# Designing a minibinder against V-type ATP synthase subunit F

The target was subunit F of a V-type ATP synthase from Bacillota, a small component of the enzyme's central stalk. The site combined a largely hydrophobic face of its β-strands with neighbouring helices, including one near the C-terminus, and had arginines along its edge.

Target sequence, which may represent a single domain: MKFFVLSDKPDVYLGMRLAGMDGAVVENRTEALDKIREIVAAKEVGILLITGELMDQCEPELTAIRRDNRLPVMTRISDRSGESATKGLERYVHESLGINL

Starting binder, with 64 residues in three helices: SPTKQEIEDAKEAYELMVEDLKEQGVSKKNVKKFKKLYKKMLKEGLSPEAVVIMLAIAVKILLN

Predicted structure:
Amino acid sequence: MKFFVLSDKPDVYLGMRLAGMDGAVVENRTEALDKIREIVAAKEVGILLITGELMDQCEPELTAIRRDNRLPVMTRISDRSGESATKGLERYVHESLGINL
Amino acid sequence: SPTKQEIEDAKEAYELMVEDLKEQGVSKKNVKKFKKLYKKMLKEGLSPEAVVIMLAIAVKILLN
Repeated sequence: MKFFVLSDKPDVYLGMRLAGMDGAVVENRTEALDKIREIVAAKEVGILLITGELMDQCEPELTAIRRDNRLPVMTRISDRSGESATKGLERYVHESLGINL
Repeated sequence: SPTKQEIEDAKEAYELMVEDLKEQGVSKKNVKKFKKLYKKMLKEGLSPEAVVIMLAIAVKILLN
């Protein structure tokens, strides 16, 4: 199963890419909906992470897409999930899992 | 406050992540640690948004 990050914020995209997740940057709801439909049709993504403002801009169309498709699971992430924030989360997660770095 | 939909989406993502870790051969010990992380974050009152992103990072670490 694969993750995909969709955002209108390049810093969020960069942070997620550095955490090892694939993604794309789009500029508006039209581009976002086009990309979402492409991702859904390809059936390669299990979990789609969307920054909250962009996700809201995709309504009401997104609700219909989600109703008609079991996958991907589409979840909101913070619009502040940039590179610096992601590095802090990686450290926290590593420590919580008790895995040697 | 998070919506019911946001809470349900995060739980569904968590369940899919657990099944993926098992399918990819992650040890029972490490799957248990992943589940403990999820429960810890719920106890601490983290938002569904924070939970999902932290779990996604944990999946990438465990599949390293």

All structures and binding outcomes described here were computed, and none was measured in an experiment. Each candidate was built from the best design so far, called the current lead, and compared with it.

## Helices 1 and 3 across the site

The first candidate carried A13T in helix 1, where the binder's alanine only grazed target residues I47, V73 and T75. It was predicted to bind much more weakly than the starting design. The threonine packed against target I47 and hydrogen-bonded to target T75, so the loss came despite new contacts. The space probably had little room for anything larger than a methyl group.

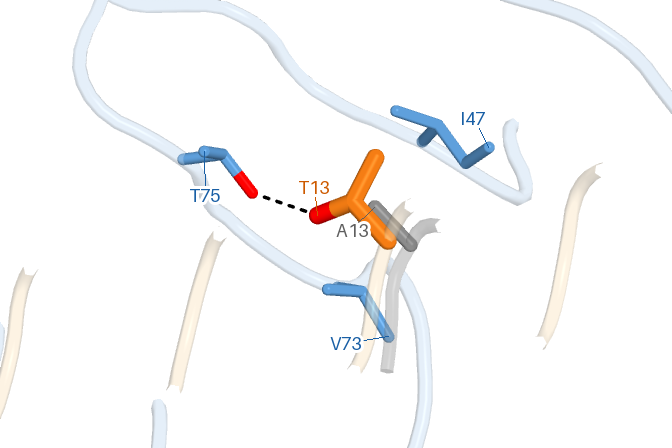
A13T beside target I47, V73 and T75, with the old side chain in gray, the new one in orange and the target's residues in blue. Throughout, dashed lines are the polar contacts of just the one model drawn; some don't hold up in repeat predictions, and the text doesn't count them.

One position earlier, E12F replaced a glutamate that rested on target V73. Predicted binding was essentially unchanged, and the swap was not kept. The ring reached target R70 and L71 as well as V73, but binder L16 lost contact with target I47 and binder K60 with target G20. The gains and losses may have cancelled.

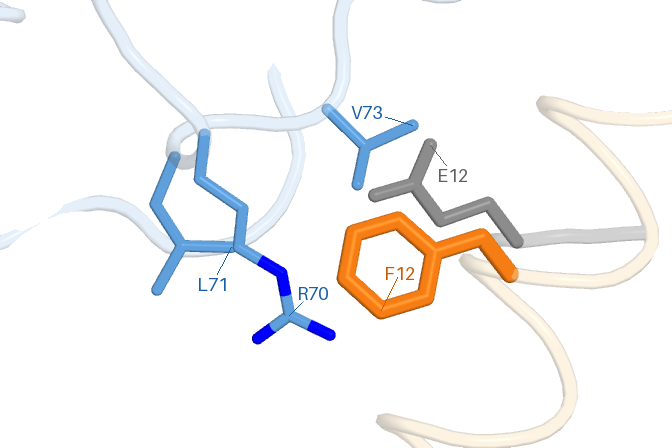
E12F with target R70, L71 and V73.

In helix 3, binder M54 lay against L89, Y92 and V93 of the target's C-terminal helix. The M54L candidate was predicted to bind more weakly. Leucine touched the same residues, while binder I53 lost its contact with target L89. Flexible, unbranched methionine may have fitted this surface better than a branched side chain of similar size.

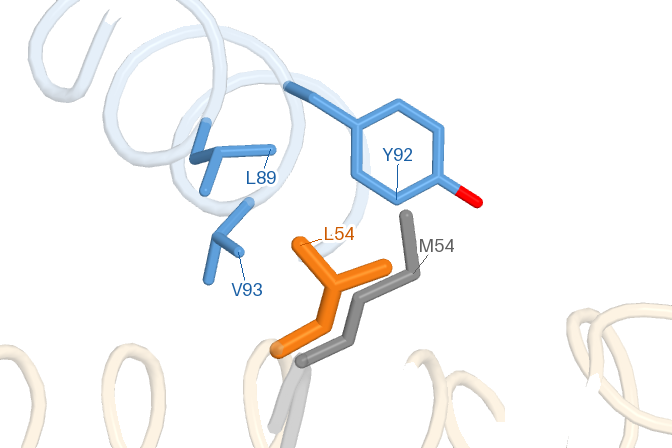
M54L with target L89, Y92 and V93.

D9N removed the charge from a helix 1 aspartate that formed a salt bridge with target R66. The prediction was for much weaker binding. Asparagine made only glancing contact with target R66, V73 and M74. In this setting, the likely cost was losing the salt bridge with no good interaction to replace it.

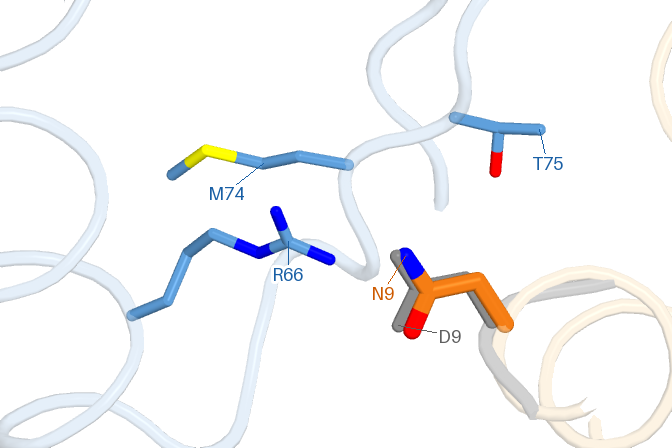
D9N with target R66, M74 and T75.

V59I lengthened a helix 3 side chain that leaned on target F3. This candidate was predicted to bind more weakly, leaving the starting design as the current lead. Isoleucine still met target F3, but the distant salt bridge between binder E49 and target R76 disappeared. The extra bulk may have nudged the helix, although the local contacts offered no explanation.

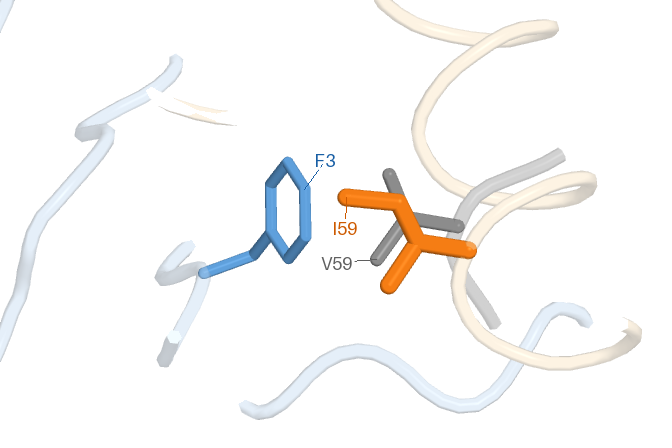
V59I with target F3.

## The target's N-terminus and nearby strands

Binder D20, in helix 1, touched target M1 and hydrogen-bonded to its backbone. With D20Y, the design was predicted to bind more tightly, and it became the current lead. Tyrosine gave up the hydrogen bond but kept the packing, and an aromatic ring plausibly made a better partner for methionine. Elsewhere, binder A13 settled against target I47, binder M41 reached target Y92, and binder K40 hydrogen-bonded to target S96, so a small change in overall seating may also have helped.

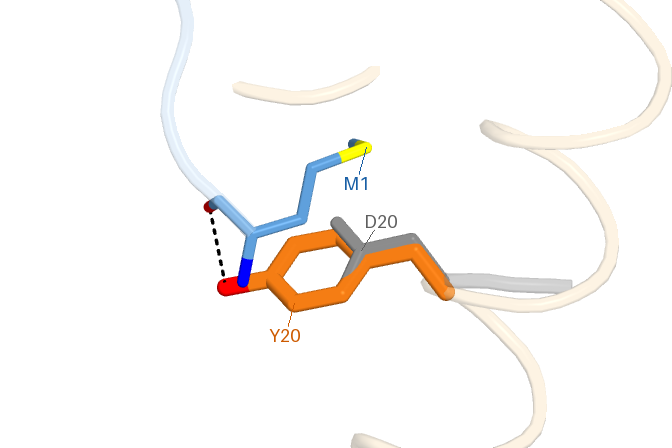
D20Y with target M1.

The next candidate combined L16T/E44L/M54I. In the current lead, binder L16 contacted target M1, G46 and I47, E44 in helix 2 hydrogen-bonded to target Y92, and M54 packed against target L89, Y92 and V93. Binding was predicted to be much weaker, and no reliable bound arrangement emerged. The swaps shortened one hydrophobic side chain, removed a hydrogen-bonding group and introduced branching at position 54, but their separate effects could not be distinguished.

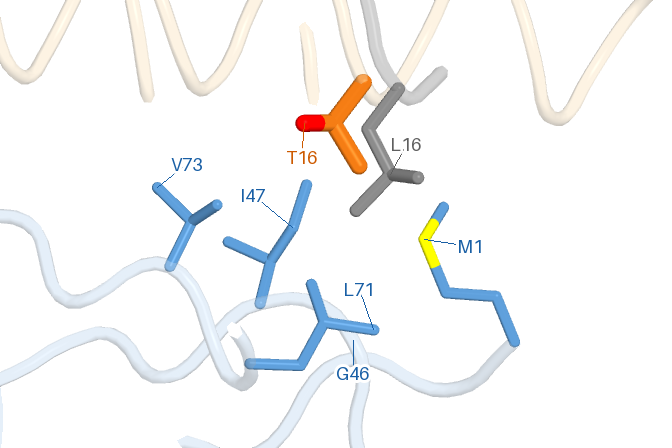
L16T with target M1, G46, I47, L71 and V73.

D9N/Y20E/I53T altered the salt bridge to target R66, the ring on target M1, and a helix 3 isoleucine that packed against target M16, I77 and L89. Together these swaps were predicted to weaken binding. Binder N9 hydrogen-bonded to the backbone of target M74 and binder E20 to that of target M1, while the smaller T53 only brushed its surroundings. Lost hydrophobic packing at positions 20 and 53 was a plausible cause, though no single swap could be blamed.

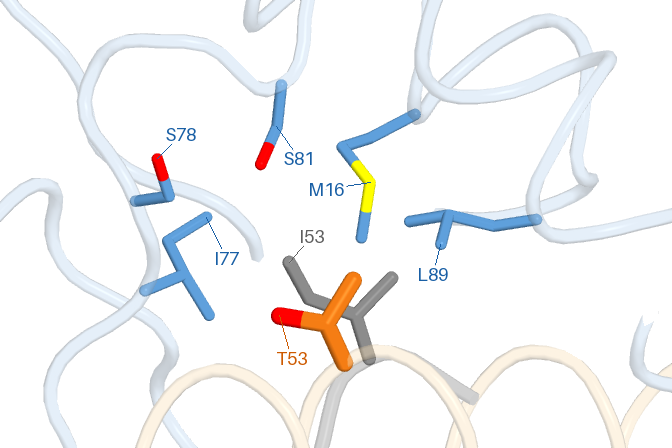
I53T with target M16, I77, S78, S81 and L89.

M17S put a small polar residue in place of a helix 1 methionine that packed against target F3 and I47. The candidate was predicted to bind more tightly and took over as the current lead. Serine itself made little contact with either residue. However, binder L16 now reached target L71, and binder L37 and E44 packed against target Y92, while K60 and I61 in helix 3 lost some contacts. Removing bulk may have let the binder settle into a better overall position.

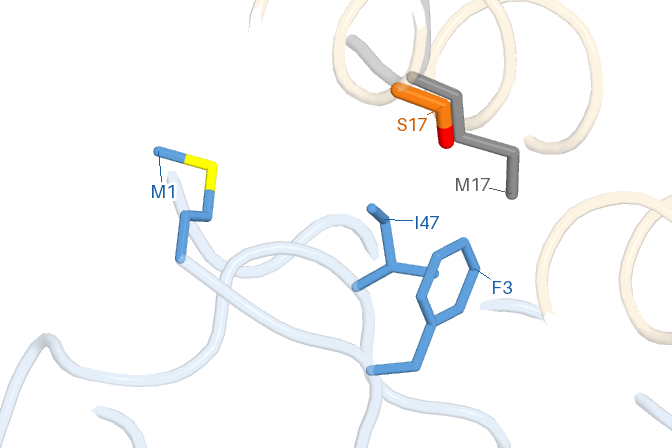
M17S with target M1, F3 and I47.

## Helix 1 and its neighbours on the strands

E12F was tried again, now alongside Y20 and S17, with the original glutamate still resting on target V73. Predicted binding stayed about the same, so the current lead was retained. Phenylalanine once more spread across target R70, L71 and V73. Covering more of this patch evidently brought little benefit by itself.

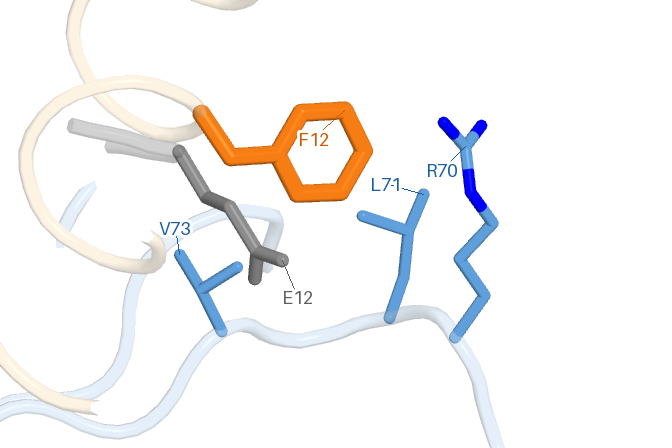
E12F with target R70, L71 and V73.

A13Y placed a large aromatic residue where the binder's alanine now packed against target I47. The candidate was predicted to bind far more weakly, and its position on the target could not be modelled with confidence. Taken with the threonine result, this suggested that position 13 sat too close to the strands to accept a bigger side chain.

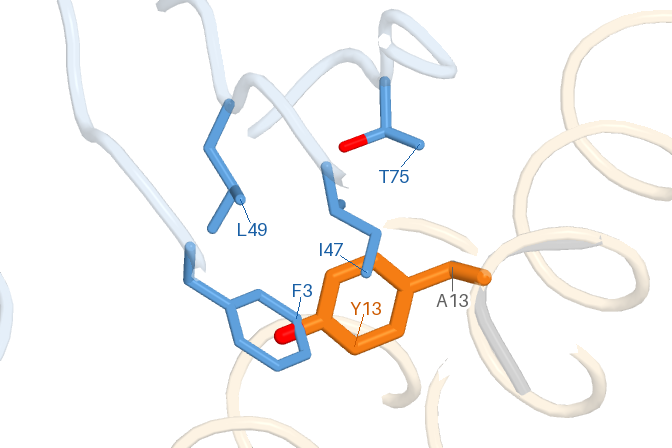
A13Y laid onto the earlier design's pose, with target F3, I47, L49 and T75.

L16M/K33H/A56N changed one residue in each helix. Binder L16 had contacted target I47, L71 and V73, K33 had grazed target L97, and A56 had packed against target F3 and M21. Much weaker binding was predicted. The new methionine lost target I47 but reached target M1 and G46, and the histidine remained marginal. The asparagine kept alanine's contacts and added a hydrogen bond to the backbone of target A19. Crowding a polar amide into the hydrophobic space at position 56 may have been costly, but that swap was not tested alone.

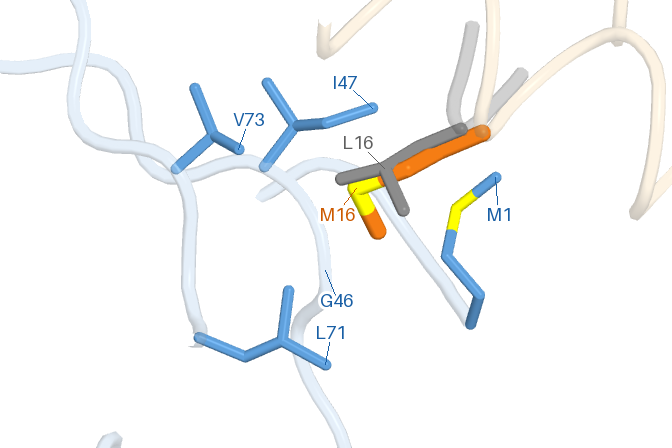
L16M with target M1, G46, I47, L71 and V73.

## The edge around target R66 and R76

Near the start of helix 3, binder E49 lay against target R76 and I77 and hydrogen-bonded to the backbone of target S78. Reversing its charge with E49K gave a candidate predicted to bind much more weakly. Lysine kept the packing but lost the hydrogen bond. It probably suffered both from being unable to accept that bond and from bringing positive charge near an arginine.

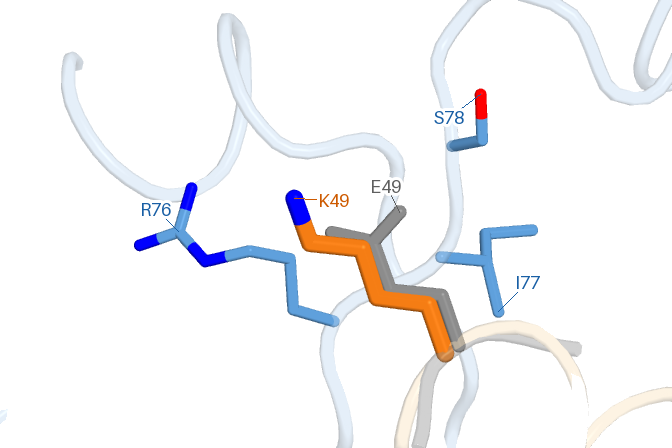
E49K with target R76, I77 and S78.

D9N was then tested alone on the current lead, whose aspartate still paired with target R66. This time predicted binding hardly changed, and the aspartate was retained. Asparagine packed against target V73 and hydrogen-bonded to the backbone of target M74, which may have compensated for the salt bridge. The contrast with the starting design showed that a swap's predicted effect could depend on the rest of the binder.

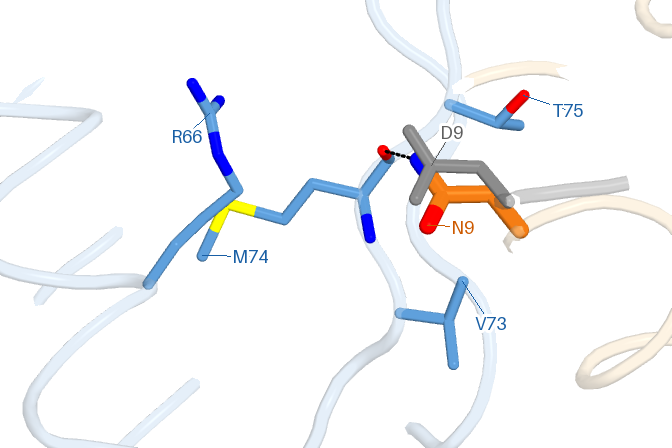
D9N with target R66, V73, M74 and T75.

E49R offered a longer basic side chain in place of the glutamate that contacted target R76, I77 and S78. It was predicted to bind far more weakly. The arginine packed against target T75 and R76 and made no hydrogen bond to target S78. Its charge lay close to that of target R76, making repulsion a likely contributor.

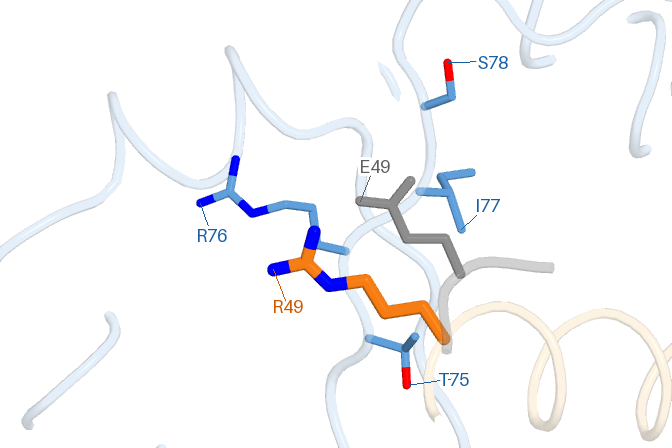
E49R with target T75, R76, I77 and S78.

E49V replaced the same glutamate with a short, neutral side chain. Again, the predicted weakening was large. Valine preserved the packing on target R76 and I77 but could not hydrogen-bond to target S78. Repulsion therefore could not explain every result at this position. All three replacements lacked the carboxylate, which appeared valuable in its own right.

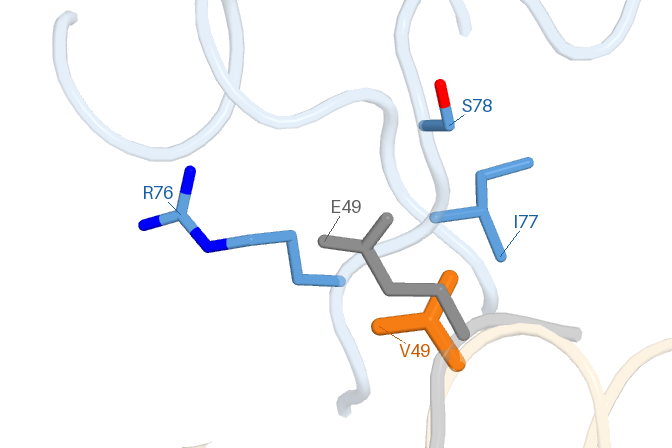
E49V with target R76, I77 and S78.

## The strand face and the target's C-terminal helix

In E12F/L46K/A56G, the original binder residues were E12 on target V73, L46 in a loop against target Y92, and A56 on target F3 and M21. This combination was predicted to bind more tightly and became the current lead. Phenylalanine covered target R70, L71 and V73, lysine maintained contact with target Y92, and glycine left only slight contact with target F3 and M21. Binder L16 also gained contact with target G46, and binder K40 with target Y92. Because E12F alone had twice made little difference, the gain probably involved L46K, A56G or an interplay among the swaps.

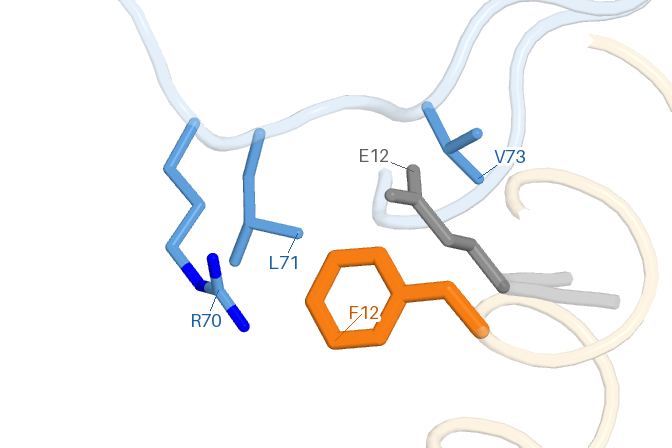
E12F with target R70, L71 and V73.

I57Q introduced an amide in helix 3, where isoleucine packed against target A19, L89, E90 and V93. The candidate was predicted to bind more weakly and was set aside. Glutamine added a hydrogen bond to the backbone of target T86 but lost target V93. The new bond apparently did not repay the loss of hydrophobic packing.

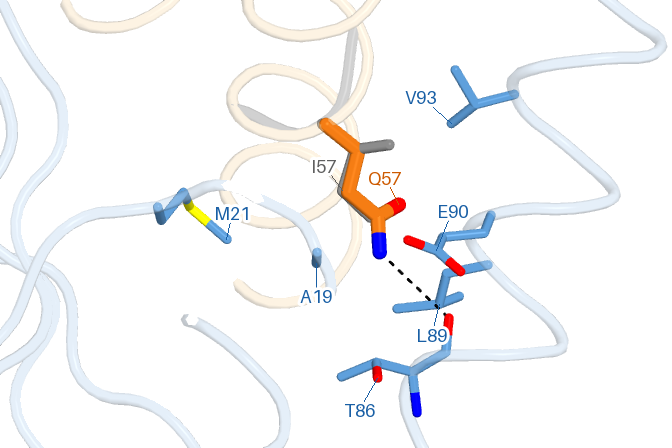
I57Q with target A19, M21, T86, L89, E90 and V93.

## The resulting interface

The best design overall carried E12F/M17S/D20Y/L46K/A56G. It was predicted to bind much more tightly than the starting design, with a confidently modelled interface.

Its sequence: SPTKQEIEDAKFAYELSVEYLKEQGVSKKNVKKFKKLYKKMLKEGKSPEAVVIMLGIAVKILLN

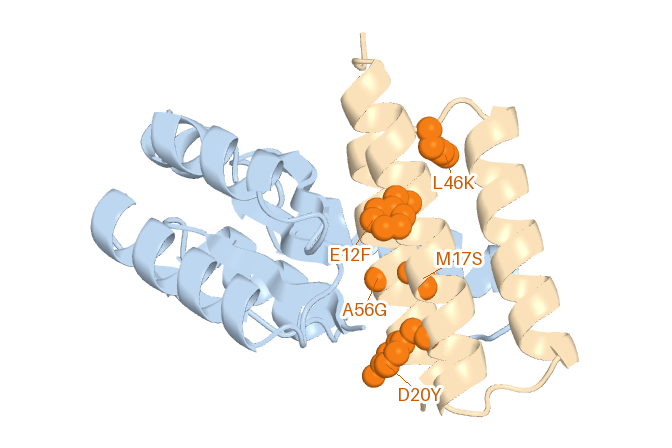
The whole final complex, with the target in pale blue, the binder in pale orange and the side chains that differ from the start as orange spheres.

The predictions favored a hydrophobic face on binder helix 3. I53 met target M16, I77 and L89, M54 and I57 lay along the target's C-terminal helix, and V59 met target F3. Methionine was preferred to leucine at 54, isoleucine to glutamine at 57, and valine to isoleucine at 59. Binder helix 2 and its following loop added contacts around target Y92, although no single swap tested them.

Against the strands, the predictions favored small residues at binder positions 13 and 17, with L16 packing beside them and tyrosine at 20 against target M1. Glycine at 56 and lysine at 46 were supported only as part of a combination, and phenylalanine at 12 was neutral alone.

Among polar residues, the clearest preference was for binder E49, which in the final model hydrogen-bonded to target S81 and the backbone of target S78. Aspartate at binder position 9, facing target R66, was the safer choice, although its importance varied with the background. The predictions argued against enlarging position 13, making position 49 basic or hydrophobic, and trading well-fitted nonpolar packing for an extra hydrogen bond.